Mutations in a minibinder against the TonB C-terminal domain

The target is the C-terminal domain of TonB from Moheibacter sediminis, a protein that helps power transport across the bacterial outer membrane.

Target sequence: MIIYTIRQIQSNSDTQNEKPIIYTAIEKEAVFKGGDSKLNQYISQHLNIPESAHNFSGKVIVNFVVNEDGSVSNIEIKQTIPIELKNEIEKLFKNMPNWTPAKSEGKNVKMRKIFPVLFSGNE

Starting binder, 87 residues: GPITINPIKPAQEVTRKSILANILKQLGFPDDVKVTAEFDGNYAEMTIEDGDKIYKLDYIQVNVSYVDKEKGIVDITIKIYDMRQVN

Predicted structure:
Amino acid sequence: MIIYTIRQIQSNSDTQNEKPIIYTAIEKEAVFKGGDSKLNQYISQHLNIPESAHNFSGKVIVNFVVNEDGSVSNIEIKQTIPIELKNEIEKLFKNMPNWTPAKSEGKNVKMRKIFPVLFSGNE
Amino acid sequence: GPITINPIKPAQEVTRKSILANILKQLGFPDDVKVTAEFDGNYAEMTIEDGDKIYKLDYIQVNVSYVDKEKGIVDITIKIYDMRQVN
Repeated sequence: MIIYTIRQIQSNSDTQNEKPIIYTAIEKEAVFKGGDSKLNQYISQHLNIPESAHNFSGKVIVNFVVNEDGSVSNIEIKQTIPIELKNEIEKLFKNMPNWTPAKSEGKNVKMRKIFPVLFSGNE
Repeated sequence: GPITINPIKPAQEVTRKSILANILKQLGFPDDVKVTAEFDGNYAEMTIEDGDKIYKLDYIQVNVSYVDKEKGIVDITIKIYDMRQVN
């Protein structure tokens, strides 16, 4: 995972002859209530690990949207993992308690989130 | 680690093209590599062809946040969750 930040002055320059997507600045990010540690705890407590995946180990990257009402949608896992595990992860995320939604200009907005779930597989 | 004060870069519009160019520069790729990308809001995927080597960047998240709204100063945070050579 690579994370970096660029600080710049935002411009609405006349040089835009391409099809830009103008990213709306976010005032508050979407968060699971209690933060990432509570999200990890929730996953650990509620994820059903199927028999076909008891020995699975690795990182499963879950891509999803937190909606304006805090609900989770558009759940996607692009990695090849045991299909029953994929289904259980998607079910877990779909049925999560509502998140605190992202805010921009005083309004709740949709925000895409990416969360890695770590599996140790066995003992 | 030590605190580093990053200089504020000159005014630039945050576009798909400027994001891809920034990622290439940050990762040390030459300016003339072939790039294809898909965007969905603040999510992106990117394929980089550097000579005969092909790299795939998946699960790219781009967040723009105000540092100072009146001065138009923003932070652009880029997260790349997966990067691999595919050939």

The site includes the target's N-terminal strand, Ile2 to Gln10, which pairs with binder strand 6. Target loop residues around Tyr23 meet binder helix 1 and strand 5, and a patch containing target Lys78, Arg112 and Ile114 meets strands 2 and 3 and nearby loops. All structures and binding effects described here are computed predictions, not measurements. Each variant is compared with the parent sequence, the best binder up to that point, and all mutations are in the binder.

1. I8M+D40Q+I80F ranks worse and is not kept. In the parent, loop residue Ile8 rests against target Arg7 and Gln8, Asp40 in strand 2 forms a salt bridge with target Arg112, and Ile80 in strand 6 pairs through its backbone with target Ile2. The variant cannot be placed reliably on the target. Glutamine lacks the charge for the salt bridge, but any of the three mutations could be responsible.

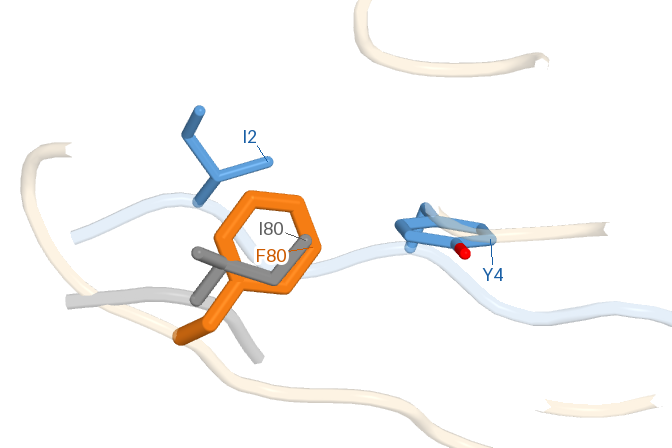
I80F near target Ile2 and Tyr4, with the old side chain in gray, the new one in orange and target residues in blue. In every panel, a dashed line is a polar contact in that particular model; the text goes by what most predictions agree on, which may be fewer bonds.

2. V67T+D75T+I78R is predicted to impair binding greatly and is discarded. Parent Val67 in strand 5 touches target Arg7. In strand 6, Asp75 forms a salt bridge with that arginine, and Ile78 pairs with and lies against target Tyr4. No dependable complex emerges. Removing an acid and putting a charge into a hydrophobic contact are both plausible causes.

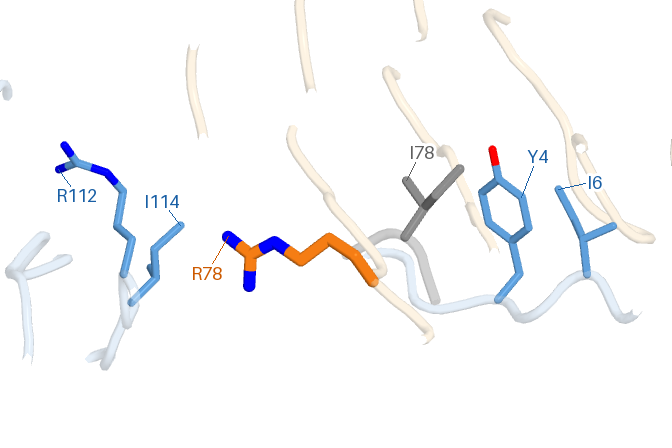
I78R laid onto the parent's pose, with target Tyr4, Ile6, Arg112 and Ile114.

3. K9H+Q26K+D40E ranks better and becomes the parent sequence. Loop residue Lys9 has backbone hydrogen bonds to target Arg7 and Ile9, whereas His9 makes no lasting contact. Lys26 in helix 1 lies against target Tyr4 as glutamine does, and Glu40 preserves the salt bridge to target Arg112. Binder Ala11 gains contact with target Ile21, and binder Ile76 with target Ile6. These hydrophobic contacts may help, but no single mutation can be credited.

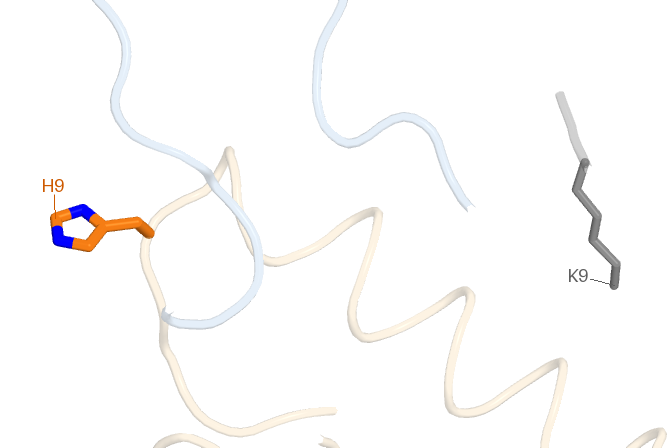
K9H with the old binder laid onto the new pose and no target residue close enough to be drawn.

4. E45K ranks far worse, so Glu45 stays. This strand 3 glutamate forms a salt bridge with target Lys78, and with lysine in its place the binding pose becomes uncertain. The likely reason is that attraction gives way to repulsion between positive side chains.

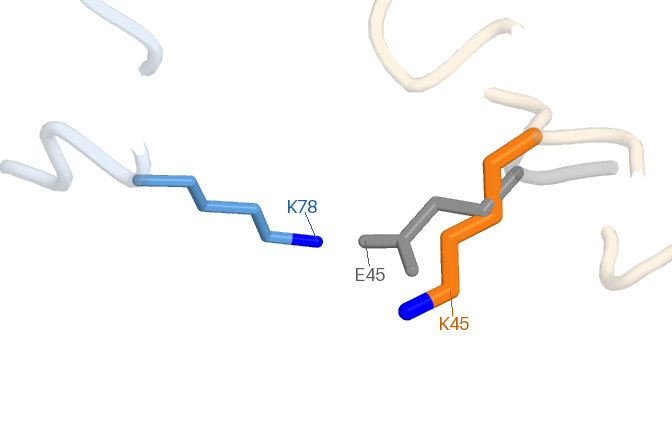
E45K beside target Lys78.

5. R16K+E40I+G72T is predicted to bind much more weakly and is dropped. In the parent, Arg16 in helix 1 contacts target Tyr23, Glu40 pairs with target Arg112, and Gly72 in strand 6 makes a backbone hydrogen bond to target Gln10. The variant has no well-defined placement. Isoleucine cannot form the salt bridge, and threonine restricts the backbone more than glycine, but these effects are not separated.

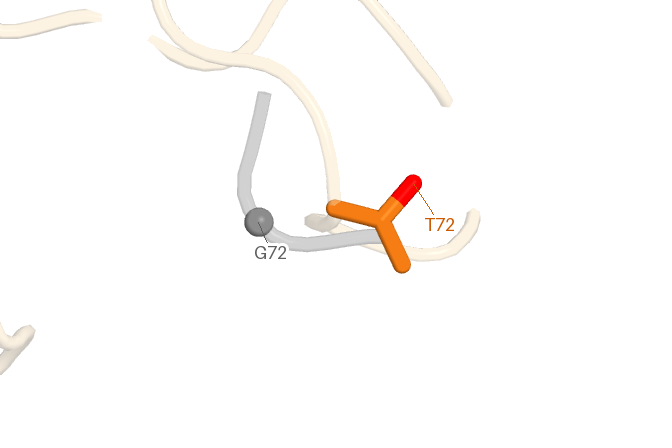
G72T, with no target residue near enough to be drawn.

6. N63F is predicted to improve binding and is carried forward. Asn63 in binder strand 5 hydrogen-bonds to target Glu29, while phenylalanine lies against target Ile26, Glu29 and Met111. Binder Val67 and Val74 also gain contact with target Tyr23. Covering nonpolar surface with an aromatic ring appears to outweigh the losses, which include the Glu29 bond and one from binder Tyr59 to the backbone of target Lys78.

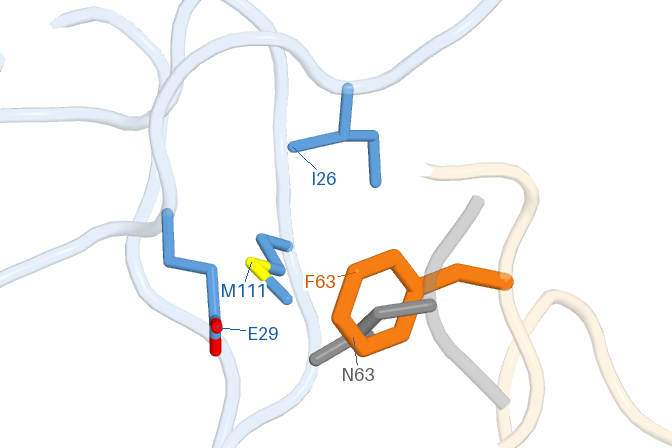
N63F with target Ile26, Glu29 and Met111.

7. Q12D ranks far worse and is not adopted. Gln12 in helix 1 has no persistent target contact in this parent, and aspartate only grazes target Tyr23. Elsewhere, binder Val67 moves from target Tyr23 to Arg7, and binder Asp75 loses its close fit against Arg7. The local contacts do not explain so large an effect.

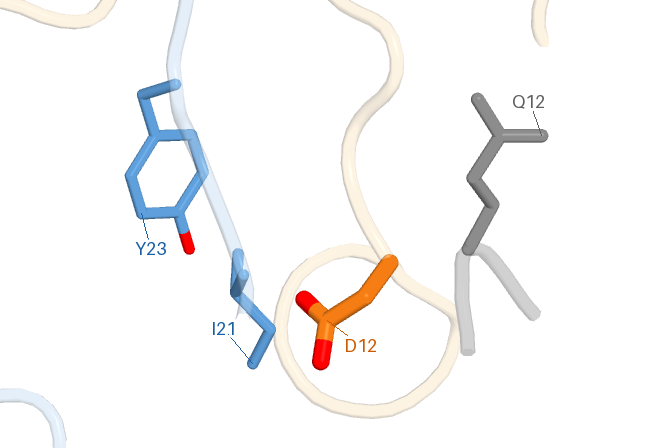
Q12D near target Ile21 and Tyr23.

8. With N22M, predicted binding is strongly impaired, and the parent stands. Asn22 in helix 1 hydrogen-bonds to target Tyr4 and touches target Ile6, and methionine keeps only the Ile6 contact. The binder shifts, with Phe63 leaving target Ile26, and Val67 and Val74 leaving target Tyr23. The asparagine's hydrogen bond probably helps position the helix.

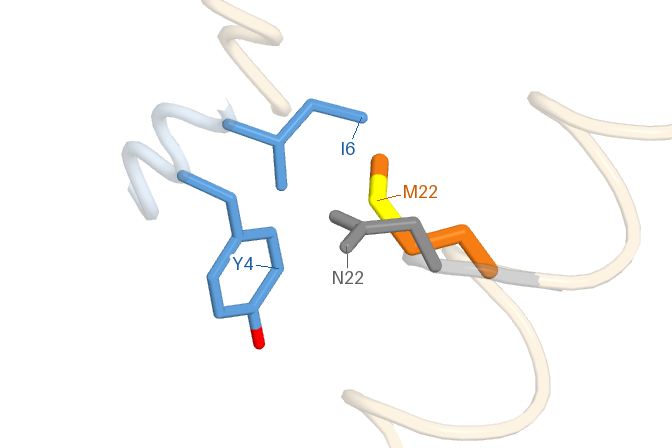
N22M with target Tyr4 and Ile6.

9. I76N ranks far worse and is set aside. Ile76, in the middle of strand 6, meets target Ile6 through both backbone hydrogen bonding and side-chain contact. Asparagine leaves the complex poorly determined. It could in principle make the same backbone bond, which suggests that the large hydrophobic side chain is what matters.

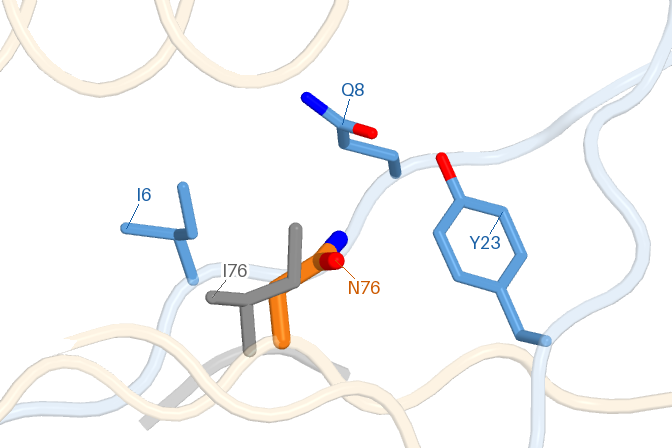
I76N laid onto the parent's pose, with target Ile6, Gln8 and Tyr23.

10. E40H+Y59F+D75E is predicted to impair binding substantially and is not retained. Glu40 only brushes target Arg112 in this parent, and His40 brushes target Lys78 instead. Loop residue Tyr59 lies across target Ile61, Lys78 and Ile114, but phenylalanine touches only Ile61. Glu75 keeps the aspartate's contacts, including the salt bridge to target Arg7. The clearest loss is at position 59, although that mutation is not tested alone.

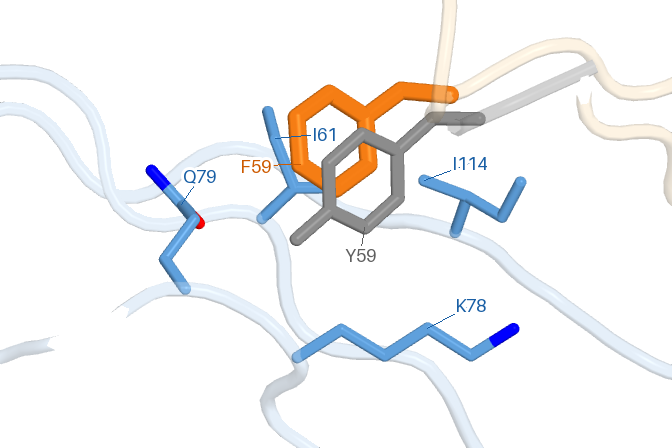
Y59F with target Ile61, Lys78, Gln79 and Ile114.

11. Y81F ranks about the same, and the parent keeps tyrosine. In the loop after strand 6, Tyr81 rests on target Met1 and Ile114. Phenylalanine retains these contacts and also reaches target Pro116. The ring seems sufficient for this nonpolar surface, with little contribution from the hydroxyl.

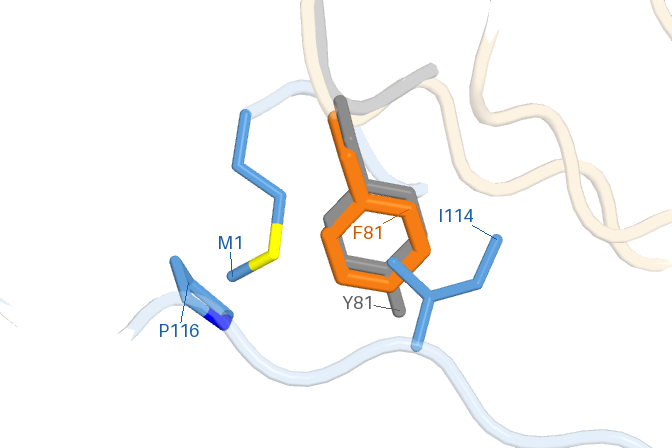
Y81F with target Met1, Ile114 and Pro116.

12. Q61N ranks better and gives the next parent sequence. Gln61 in strand 5 hydrogen-bonds to the backbone of target Arg112 and touches target Ile114. Asparagine keeps only the Ile114 contact. A shorter polar side chain may fit more comfortably here, but the contacts themselves do not account for the gain.

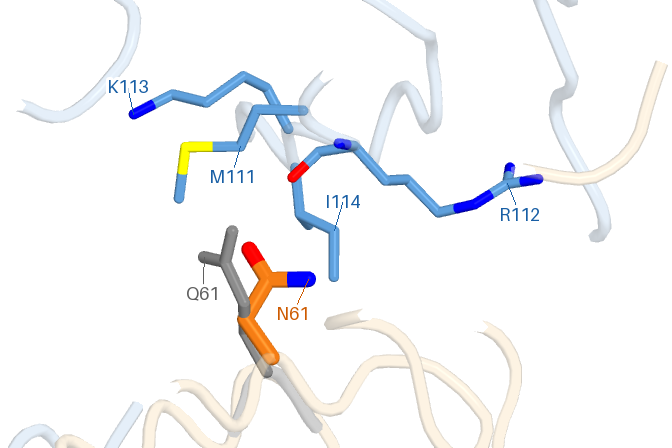
Q61N with target Met111, Arg112, Lys113 and Ile114.

13. I76V is predicted to weaken binding sharply, so isoleucine remains. Valine preserves the strand 6 backbone bond to target Ile6 but loses the side-chain contact. The pose shifts, and binder Val64 and Val74 come away from target Tyr23. Together with I76N, this suggests that the position needs both hydrophobicity and the full reach of isoleucine.

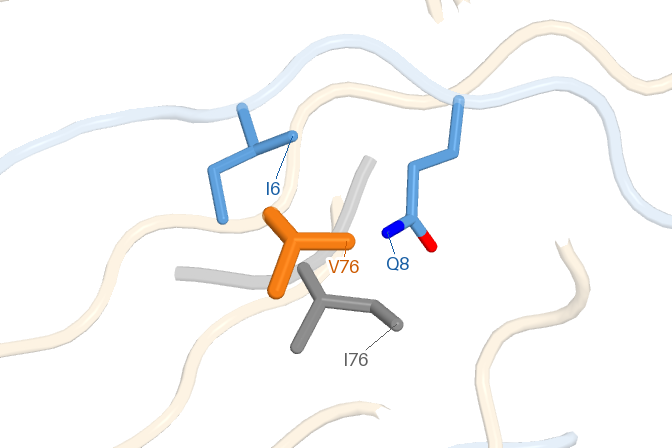
I76V with target Ile6 and Gln8.

14. V74L ranks far worse and is discarded. Val74 in strand 6 pairs with the backbone of target Gln8 and sits against target Tyr23. Leucine keeps the pairing but contacts target Gln10 instead. The binder moves, Ile19 and Val62 now meet target Tyr23, and Asp75 loses its close fit against target Arg7. The space beside the tyrosine appears to suit the compact, strand-favoring valine.

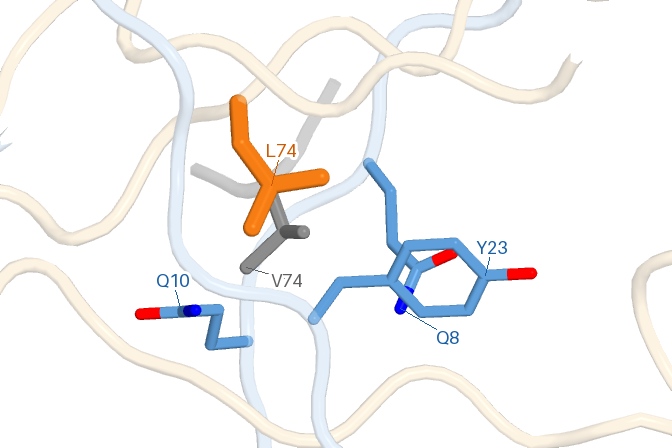
V74L with target Gln8, Gln10 and Tyr23.

15. N22D+D75L+T77E is predicted to impair binding severely and is not kept. Asp22 loses the asparagine's contacts with target Tyr4 and Ile6, and Leu75 loses the aspartate's contacts with target Thr5 and Arg7. In strand 6, Thr77 hydrogen-bonds to target Thr5, whereas Glu77 lies near the like-charged target Glu29. The pose changes, and binder Gly72 no longer pairs with target Gln10. Each mutation removes a polar interaction, so all may contribute.

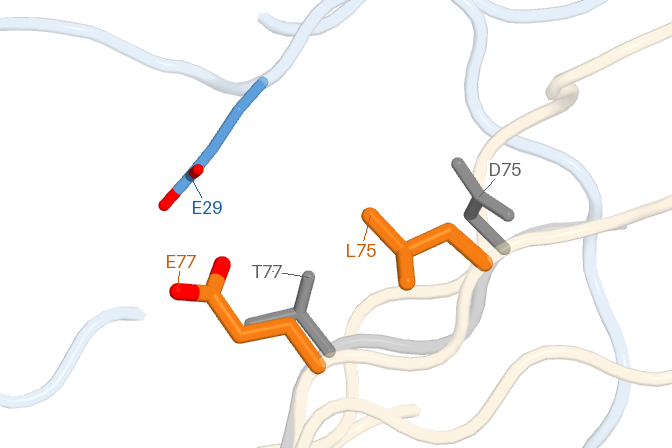
D75L and T77E near target Glu29, with the old binder laid onto the new pose.

16. I80K ranks far worse, leaving the parent unchanged. Ile80 ends strand 6 with a backbone hydrogen bond to target Ile2, and the lysine variant has no trustworthy pose. Since the parent's contact is through the backbone, the cause is unclear. Isoleucine may stabilize the strand, which would also fit the earlier variant containing I80F.

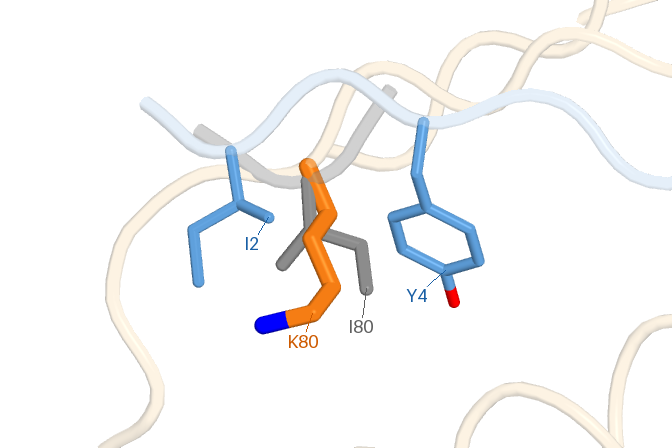
I80K near target Ile2 and Tyr4.

17. Y43E is predicted to improve binding and enters the parent sequence. Tyr43 in strand 3 lies against target Asn63, Arg112 and Ile114 and hydrogen-bonds to target Lys78. Glutamate gives up Ile114 and Lys78 but forms a salt bridge with target Arg112 and a hydrogen bond to target Asn63. The backbone of binder Asp58 now bonds to target Lys78, and binder Tyr59 reaches target Asn63. An acid probably complements this basic patch better than the ring does.

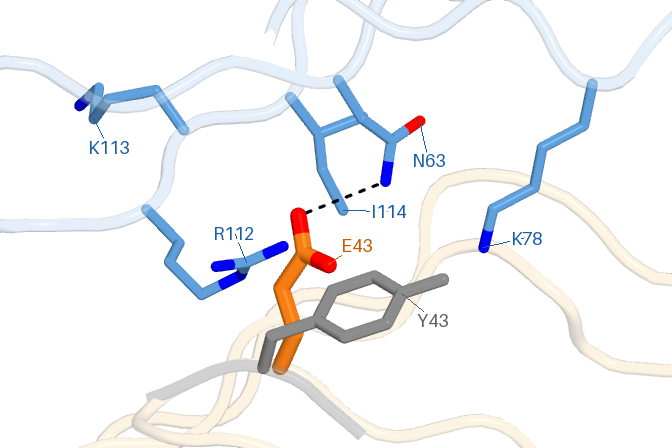
Y43E with target Asn63, Lys78, Arg112, Lys113 and Ile114.

18. L27R ranks far worse and is dropped. Leu27 in helix 1 makes only glancing contact with target Ile2, and arginine makes fuller contact. However, binder Asn42, Asp58 and Tyr59 lose their respective contacts with target Arg112, Lys78 and Asn63. Replacing a hydrophobic helix residue may disturb the binder's own packing, although the contacts do not establish this.

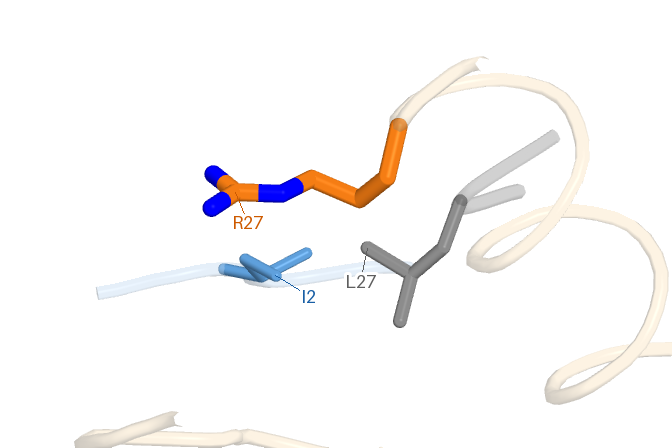
L27R beside target Ile2.

19. N61I is predicted to reduce binding greatly and is not adopted. Asn61 in strand 5 touches target Ile114, and isoleucine yields no reliable complex despite that hydrophobic neighbor. The order of asparagine, then glutamine, then isoleucine suggests a preference for a small polar side chain.

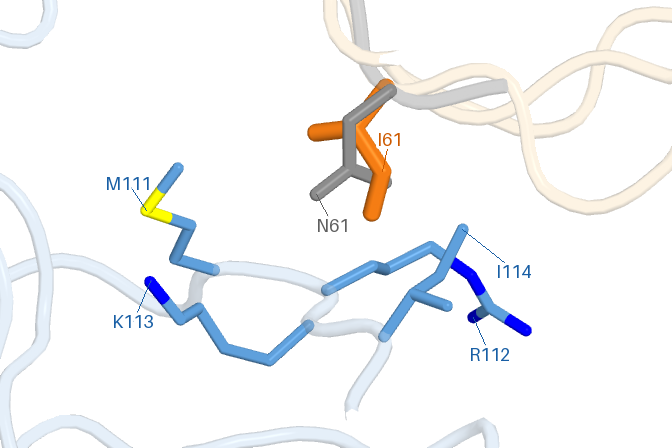
N61I laid onto the parent's pose, with target Met111, Arg112, Lys113 and Ile114.

The best design overall is variant 17, which carries K9H+Q26K+D40E+Y43E+Q61N+N63F. It ranks far better than the starting binder, and its interface is predicted with confidence.

Final sequence: GPITINPIHPAQEVTRKSILANILKKLGFPDDVKVTAEFEGNEAEMTIEDGDKIYKLDYINVFVSYVDKEKGIVDITIKIYDMRQVN

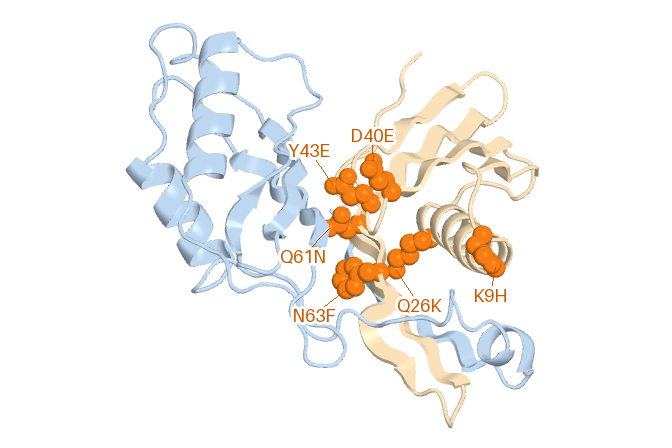
The final complex, with the target in pale blue, the binder in pale orange and side chains that differ from the start as orange spheres.

The predictions favor a binder that pairs strand 6 along target Ile2 to Gln10 with closely fitted side chains: isoleucine at 76 against target Ile6, valine at 74 against target Tyr23, and isoleucine at 80. Ile78, Asp75 and Thr77 contact target Tyr4, Arg7 and Thr5 respectively, although they are changed only in combinations. From helix 1, Asn22 supplies a hydrogen bond to target Tyr4 that appears worth preserving.

Away from that strand, the predictions favor acids facing the target's basic residues, with binder Glu43 at Arg112 and Glu45 at Lys78. They also favor phenylalanine at binder position 63 over target Ile26 and Met111, and a small polar residue at 61. Tyrosine and phenylalanine serve about equally at 81, while Tyr59 is best retained on the limited evidence available.

Changes predicted to be costly include a positive charge facing target Lys78, a smaller or polar residue at binder position 76, leucine at 74, lysine at 80, methionine at 22 and isoleucine at 61. Helix positions with little target contact also call for caution, since aspartate at 12 and arginine at 27 each rank far worse.